Q: How can a small helical binder cover a protein surface where greasy side chains lie among charged ones and exposed backbone? The target here is a DUF956 family protein from Lacticaseibacillus.

Target sequence: MVESLNKTVEYAIKVNSMITPNDPKPGVMALGDNGLEYRANNGVGFIQVPWANITLIRAQIMGKKHVRGFFVDLDDGRSLNFVASDAIPALRVMRDHLGSDKLVRTKTIGRTVAKWWHNKFGKKTEA

Starting minibinder, 65 residues: MERPFLELFDLEARLILASARKNPRAGRRFARVREEVFEEERHHFSPRFQRELRRELRALWRAID

Co-folded model of the target and the binder:
Amino acid sequence: MVESLNKTVEYAIKVNSMITPNDPKPGVMALGDNGLEYRANNGVGFIQVPWANITLIRAQIMGKKHVRGFFVDLDDGRSLNFVASDAIPALRVMRDHLGSDKLVRTKTIGRTVAKWWHNKFGKKTEA
Amino acid sequence: MERPFLELFDLEARLILASARKNPRAGRRFARVREEVFEEERHHFSPRFQRELRRELRALWRAID
């Protein structure tokens, strides 16, 4: 049995892990003293990420008031995607551990011109 | 499915209890969130296992309180 990353949890939230985008994996993400821990409801999938290994959290904002989910960018170049309906309090806990310079917004859905520009020229990325 | 979930629950129960000792609101939220995900996904478990899991969840809640 893998030992827990955190000794205590400060906040827990329901998430779907989007490692396989066509097969979202429901589970619980626990944010604690040492990092974030995701455990799939099927008991098999564990993801443990120490705070020190996180380079960036990119929040997926839809409109002005809705967070769809977030990406966790790791120091080894990987990115993990989690979808959650109540992510704002979890993002605040992440900010408190990581610093606000490591929390950014990814581009909002629905801006066709901005997307076209990035597809054609690919330069001024906002996250 | 049932055996991996039991191993998950044993580990998480200890973590939930430790969390509740430090911050009761955080520990209770963690227990509630795990219970909610279990109930939403309960169709993956036999009725006997669901009864066993609910007994374990009740014991966890008593230990928190």

A: It has to bury nonpolar surface while leaving polar groups with either a partner or access to water. The starting design lays two helices against the target's strands and loops. All the structures and binding outcomes here are computed, not measured. I mark target residues as the target's; the rest belong to the binder.

Q: Estimate whether Leu15→Pro + Phe45→Tyr improves, impairs, or maintains binding.

A: It likely impairs binding severely. Leu15, in the first helix, rests against target Lys7 and Val9, which proline only grazes. Proline also lacks the backbone NH that a helix needs, so it may distort this segment. Loop position 45 only brushes target Asn41 with either ring. Proline is the likelier culprit, though the two replacements come together.

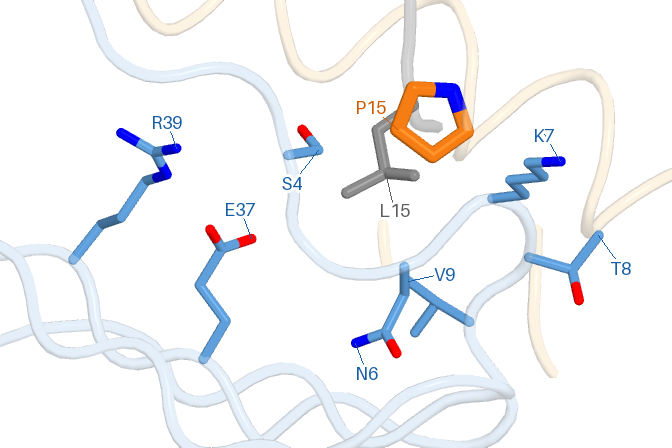
Leu15→Pro, with the old side chain gray, the new one orange, and target residues including Lys7 and Val9 blue. These views use one predicted model apiece and draw its polar contacts as dashes; a bond that most other predictions lack is treated as absent in the text.

Q: What's the likely effect of Glu12→Asn + Ser19→Asp?

A: Likely a large loss in binding. In the first helix, Glu12 lies against target Arg39, and Ser19 hydrogen-bonds to the backbone of target Val9. The mutant cannot be placed reliably, so its contacts are unknown. Aspartate may be unable to replace serine's hydroxyl as a hydrogen-bond donor.

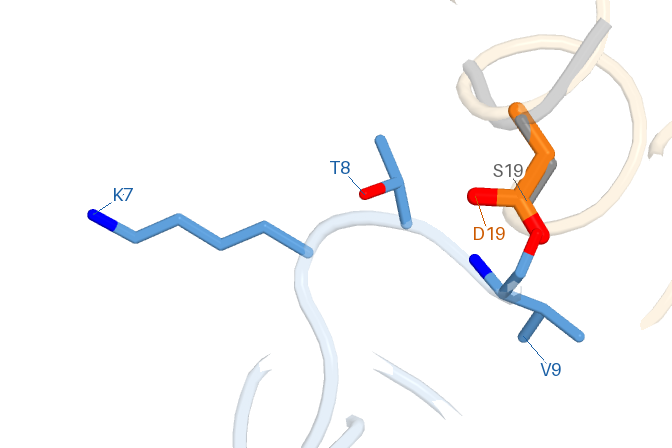
Ser19→Asp, overlaid on the earlier design's pose, beside target Lys7, Thr8 and Val9.

Q: So if I introduce Leu8→Ser + Glu12→Trp, does binding go down?

A: No, it's predicted to go up, and this becomes the best design so far. Leu8, in the first helix, touches target Arg39 and Gly43, whereas serine just skims that glycine. Trp12 gives up glutamate's contact with target Arg39 and finds no settled partner. Elsewhere, Glu41 gains a hydrogen bond to target Asn41, while Phe30 and Val33 lose some packing. These contacts don't clearly explain the gain, and neither replacement can take sole credit.

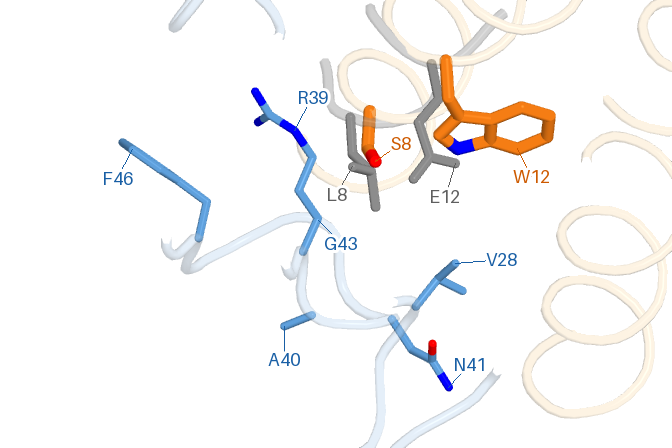
Leu8→Ser + Glu12→Trp, with target Val28, Arg39, Asn41 and Gly43.

Q: On that design, would Gly27→Ala be a gain or a loss for binding to the target?

A: A predicted gain, so it joins Ser8 and Trp12 in the best design so far. Neither residue at this second-helix position has a steady target contact. Alanine favors a helix more than glycine does, so it may act by steadying the binder. Trp12 now settles against target Val28 and Ala30, and Leu11 reaches target Met1, although some packing on target Ser4, Thr8 and Val9 is lost.

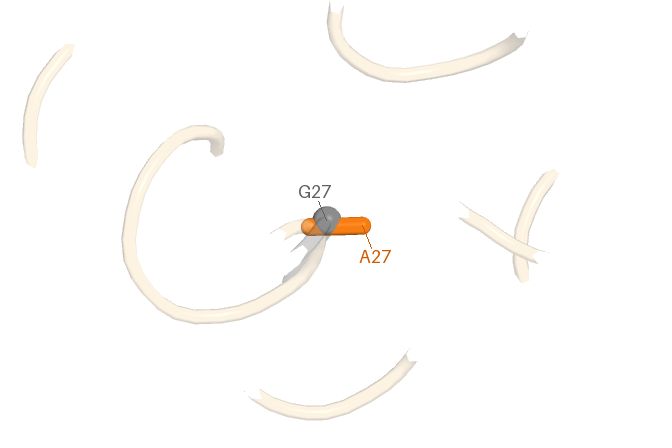
Gly27→Ala, with no target residue near enough to be drawn.

Q: Is binding better after Leu11→Glu + Pro24→Arg, or not?

A: It's predicted to be far worse. Leu11, in the first helix, touches target Met1 and Arg39; glutamate keeps only the methionine, despite its charge. Position 24, in the second helix, has no steady partner either way. Trp12 also loses target Val28 and Glu37. Leucine may support that neighboring packing, but an effect of Arg24 on the fold can't be excluded.

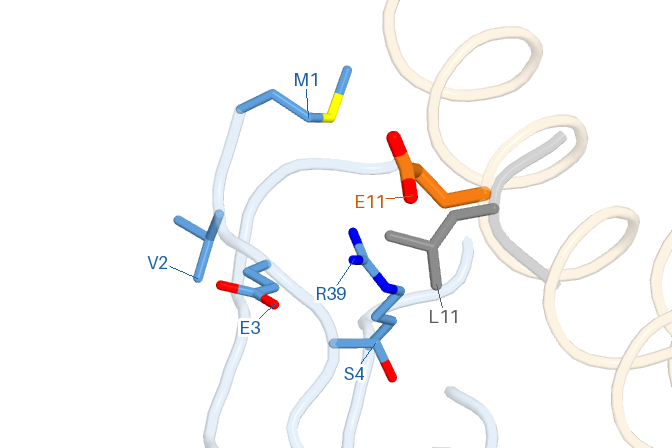
Leu11→Glu, with target Met1 through Ser4 and Arg39.

Q: Estimate whether Val33→Ile + Arg34→Leu improves, impairs, or maintains binding.

A: It likely maintains binding, and the pair isn't kept. In the second helix, Val33 touches target Val28, and isoleucine extends to target Ala12, Ile13 and Lys14 as well. Position 34 makes no lasting contact before or after. Meanwhile Val37 loses target Lys14 and Leu11 loses target Met1, so the changes may cancel.

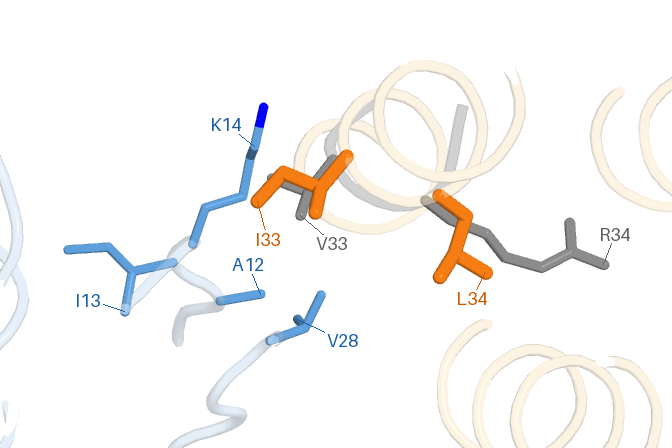
Val33→Ile + Arg34→Leu, with target Ala12, Ile13, Lys14 and Val28.

Q: What's the likely effect of Phe5→Met?

A: Likely a loss in binding. Phe5, early in the first helix, lightly brushes the target loop from Asn41 to Gly43. Methionine fits against target Asn42, but Trp12 loses target Ala30 and Glu37. The rigid ring may help position the helix in a way that a flexible chain doesn't.

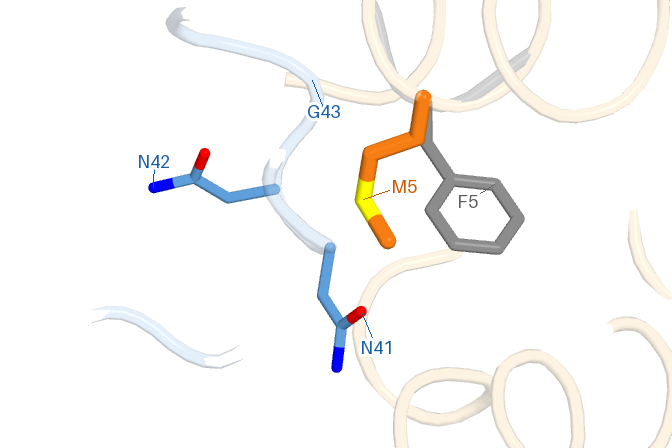
Phe5→Met, beside target Asn41, Asn42 and Gly43.

Q: So if I introduce Ala26→Lys, does binding go down?

A: Yes, predicted binding drops sharply. Ala26, in the second helix, sits against target Glu10. Lysine offers the opposite charge, yet no trustworthy bound arrangement emerges. The helix may approach the target too closely here to accommodate a long side chain.

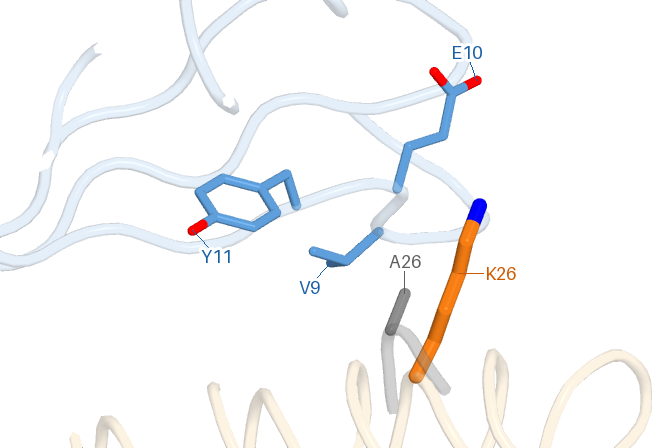
Ala26→Lys, with target Val9, Glu10 and Tyr11.

Q: Is binding better after Pro4→Glu + Trp12→Tyr, or not?

A: No, it's expected to be much worse. In the best design so far, Trp12 spans target Val28, Ala30, Glu37 and Arg39; tyrosine holds none of them steadily. Pro4, early in the same helix, touches target Gly43 and Val44, and glutamate retains only the valine. The smaller ring plausibly fails to cover this mixed patch, though losing proline may contribute.

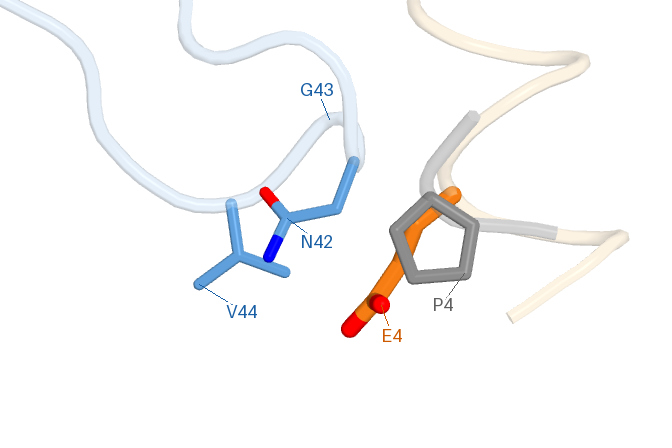
Pro4→Glu, beside target Asn42, Gly43 and Val44.

Q: Would Ala26→Asn be a gain or a loss for binding to the target?

A: A large predicted loss. Asparagine keeps alanine's contact with target Glu10 and adds a hydrogen bond to its backbone. However, Leu15 and Ser19 lose their packing on target Thr8, and Trp12 loses target Glu37. Making room for the new bond seems to disturb the fit of the other helix.

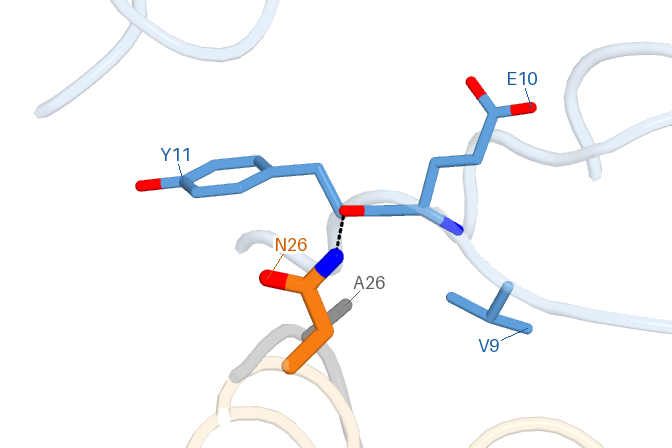
Ala26→Asn, with target Val9, Glu10 and Tyr11.

Q: Estimate whether Leu15→Trp + Phe30→Met improves, impairs, or maintains binding.

A: It likely impairs binding greatly. Leu15 lies along target Asn6 through Val9, while Phe30, in the second helix, covers the nonpolar target residues Val9, Ala12, Val28 and Ala30. The mutant has no dependable placement. Tryptophan may crowd the loop and methionine may cover the patch poorly, but their effects can't be separated.

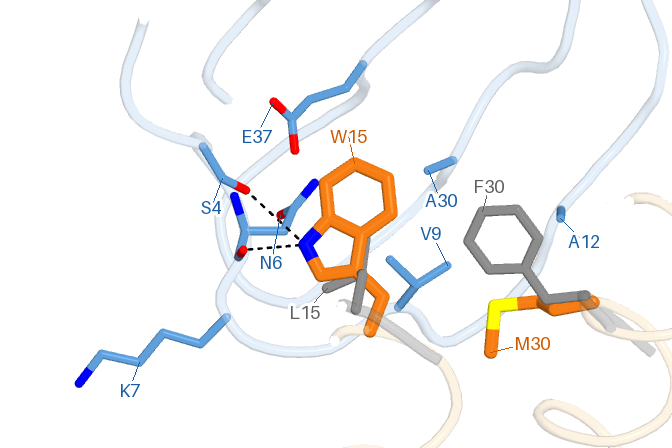
Leu15→Trp + Phe30→Met, with target Asn6, Lys7, Val9, Ala12 and Ala30.

Q: What's the likely effect of Ala26→Gln + Glu41→Asn?

A: Likely a loss in binding. Glutamine keeps target Glu10 and adds target Tyr11. Farther along the second helix, Glu41 rests on target Asn41, which the shorter replacement scarcely reaches. Pro4, Leu15 and Val33 also lose packing. That fits a preference for a small residue at position 26, although either replacement could be responsible.

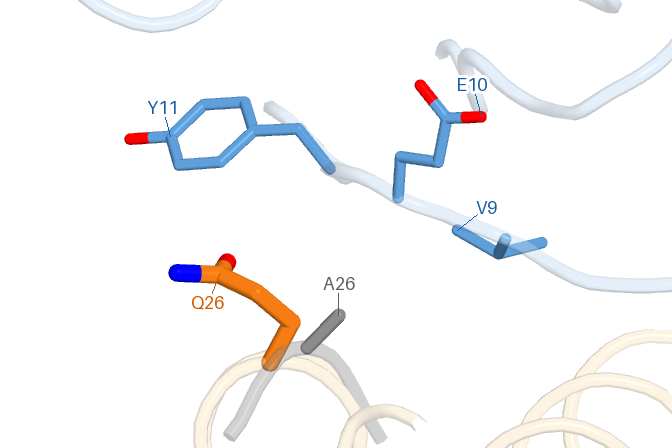
Ala26→Gln, with target Val9, Glu10 and Tyr11.

Q: So if I introduce Leu15→Tyr, does binding go down?

A: Yes, it's predicted to fall steeply. Tyrosine makes hydrogen bonds to target Glu37 and the backbone of target Leu5 and Asn6, but gives up leucine's contacts with target Lys7 and Thr8. Pro4, Leu11 and Trp12 lose contacts too. The ring probably unsettles the helix, and the new bonds may do little more than replace bonds to water.

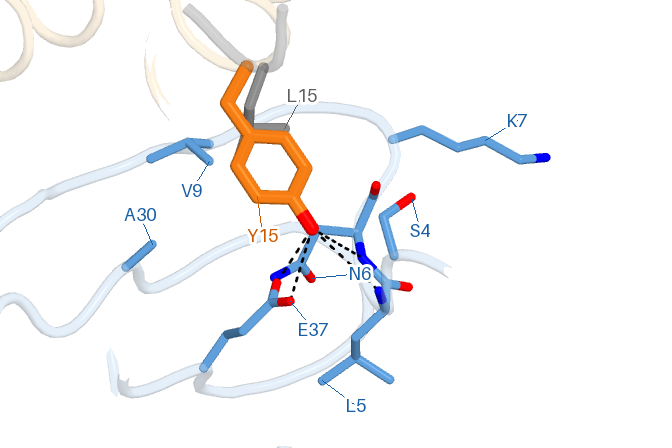
Leu15→Tyr, with target Leu5, Asn6, Lys7, Val9 and Glu37.

Q: Is binding better after Pro4→Ala + Glu40→Asp, or not?

A: Not better; it's about unchanged in the prediction, so neither is carried forward. Alanine keeps target Gly43 while letting go of target Val44. In the second helix, aspartate preserves Glu40's salt bridge to target Lys14, which suggests that either acid can reach this flexible lysine.

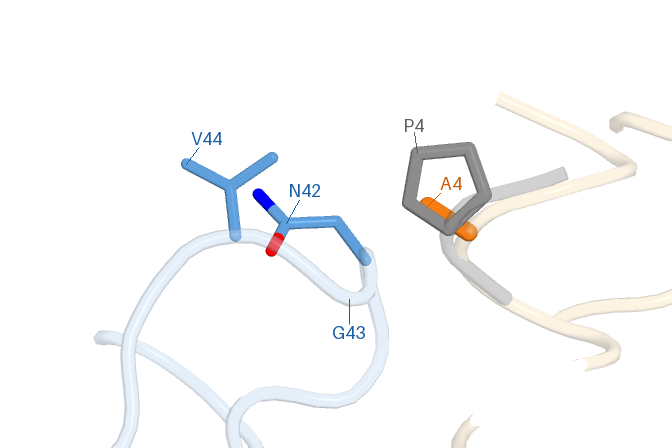
Pro4→Ala, beside target Asn42, Gly43 and Val44.

Q: Would Arg29→Asn be a gain or a loss for binding to the target?

A: Neither one, as modelled, and Arg29 stays. At this second-helix position, asparagine loses the hydrogen bond to target Tyr11 but still lies against that residue and bonds to the backbone of target Ala12. Arginine's charge and length appear dispensable.

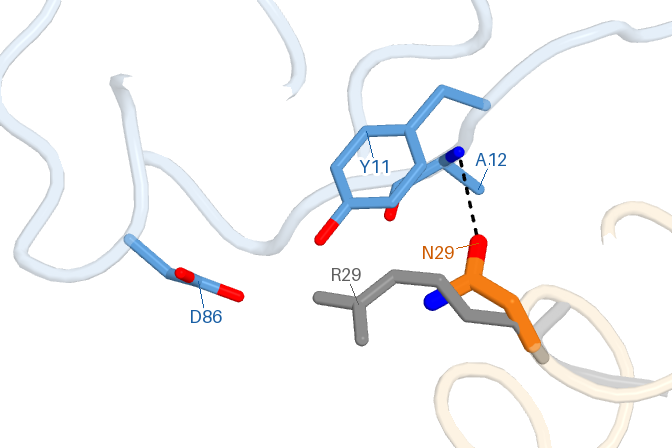
Arg29→Asn, with target Tyr11, Ala12 and Asp86.

Q: Estimate whether the binder's Met1→Tyr improves, impairs, or maintains binding.

A: It likely impairs binding. At the binder's tip, methionine only grazes target Asn42, while tyrosine makes fuller contact. Leu11, however, loses the target's Met1. That small exchange doesn't clearly explain the decline.

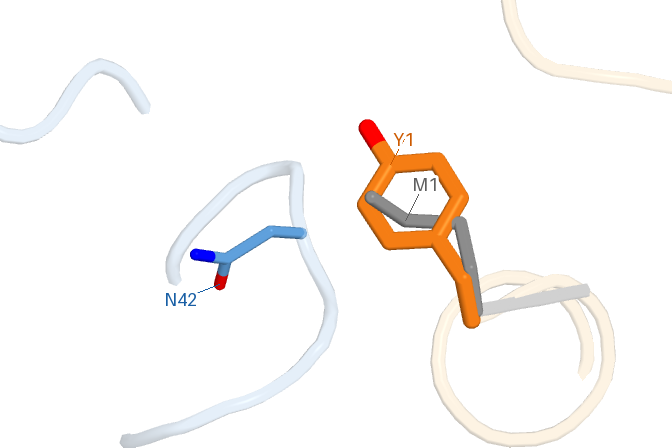
Binder Met1→Tyr, beside target Asn42.

Q: Which design comes out best overall?

A: The one carrying Leu8→Ser + Glu12→Trp + Gly27→Ala. It's predicted to bind far better than the starting design, and its interface is modelled with confidence.

Its sequence: MERPFLESFDLWARLILASARKNPRAARRFARVREEVFEEERHHFSPRFQRELRRELRALWRAID

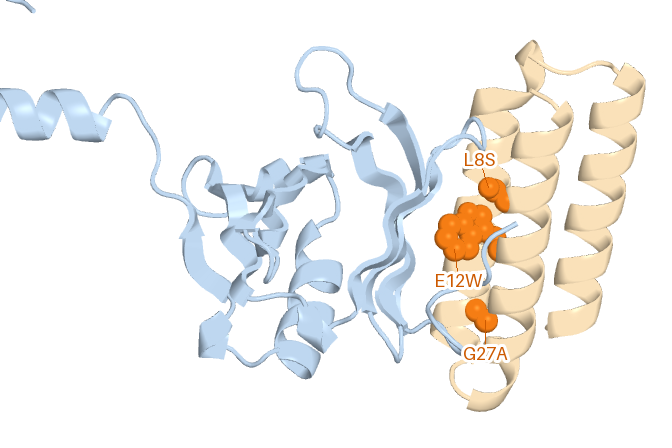
The whole final complex, with the target pale blue, the binder pale orange, and side chains that differ from the start as orange spheres.

Q: What does this target want from a binder?

A: The predictions favor a nonpolar center, with Phe30 and Trp12 sharing target Val28 and Ala30, Leu15 along the loop from target Asn6 to Val9, and Leu11 beside target Met1 and Arg39. Of these, only Leu15 is replaced on its own, so the case for the others rests on contacts and paired replacements. The predictions also favor a small alanine at position 26, alanine over glycine at 27, and phenylalanine over methionine at 5.

Around that center, the favored design meets polar groups with polar groups. Ser19 and Arg29 bond to target backbone, while Glu36 and Glu40 pair with target Lys14. There is some latitude, with alanine tolerated at 4, asparagine at 29, isoleucine at 33 alongside leucine at 34, and aspartate at 40.

The predictions argue against proline or bulky rings at 15 and larger polar side chains at 26. They also warn against adding a hydrogen bond at the expense of packing elsewhere along the helices.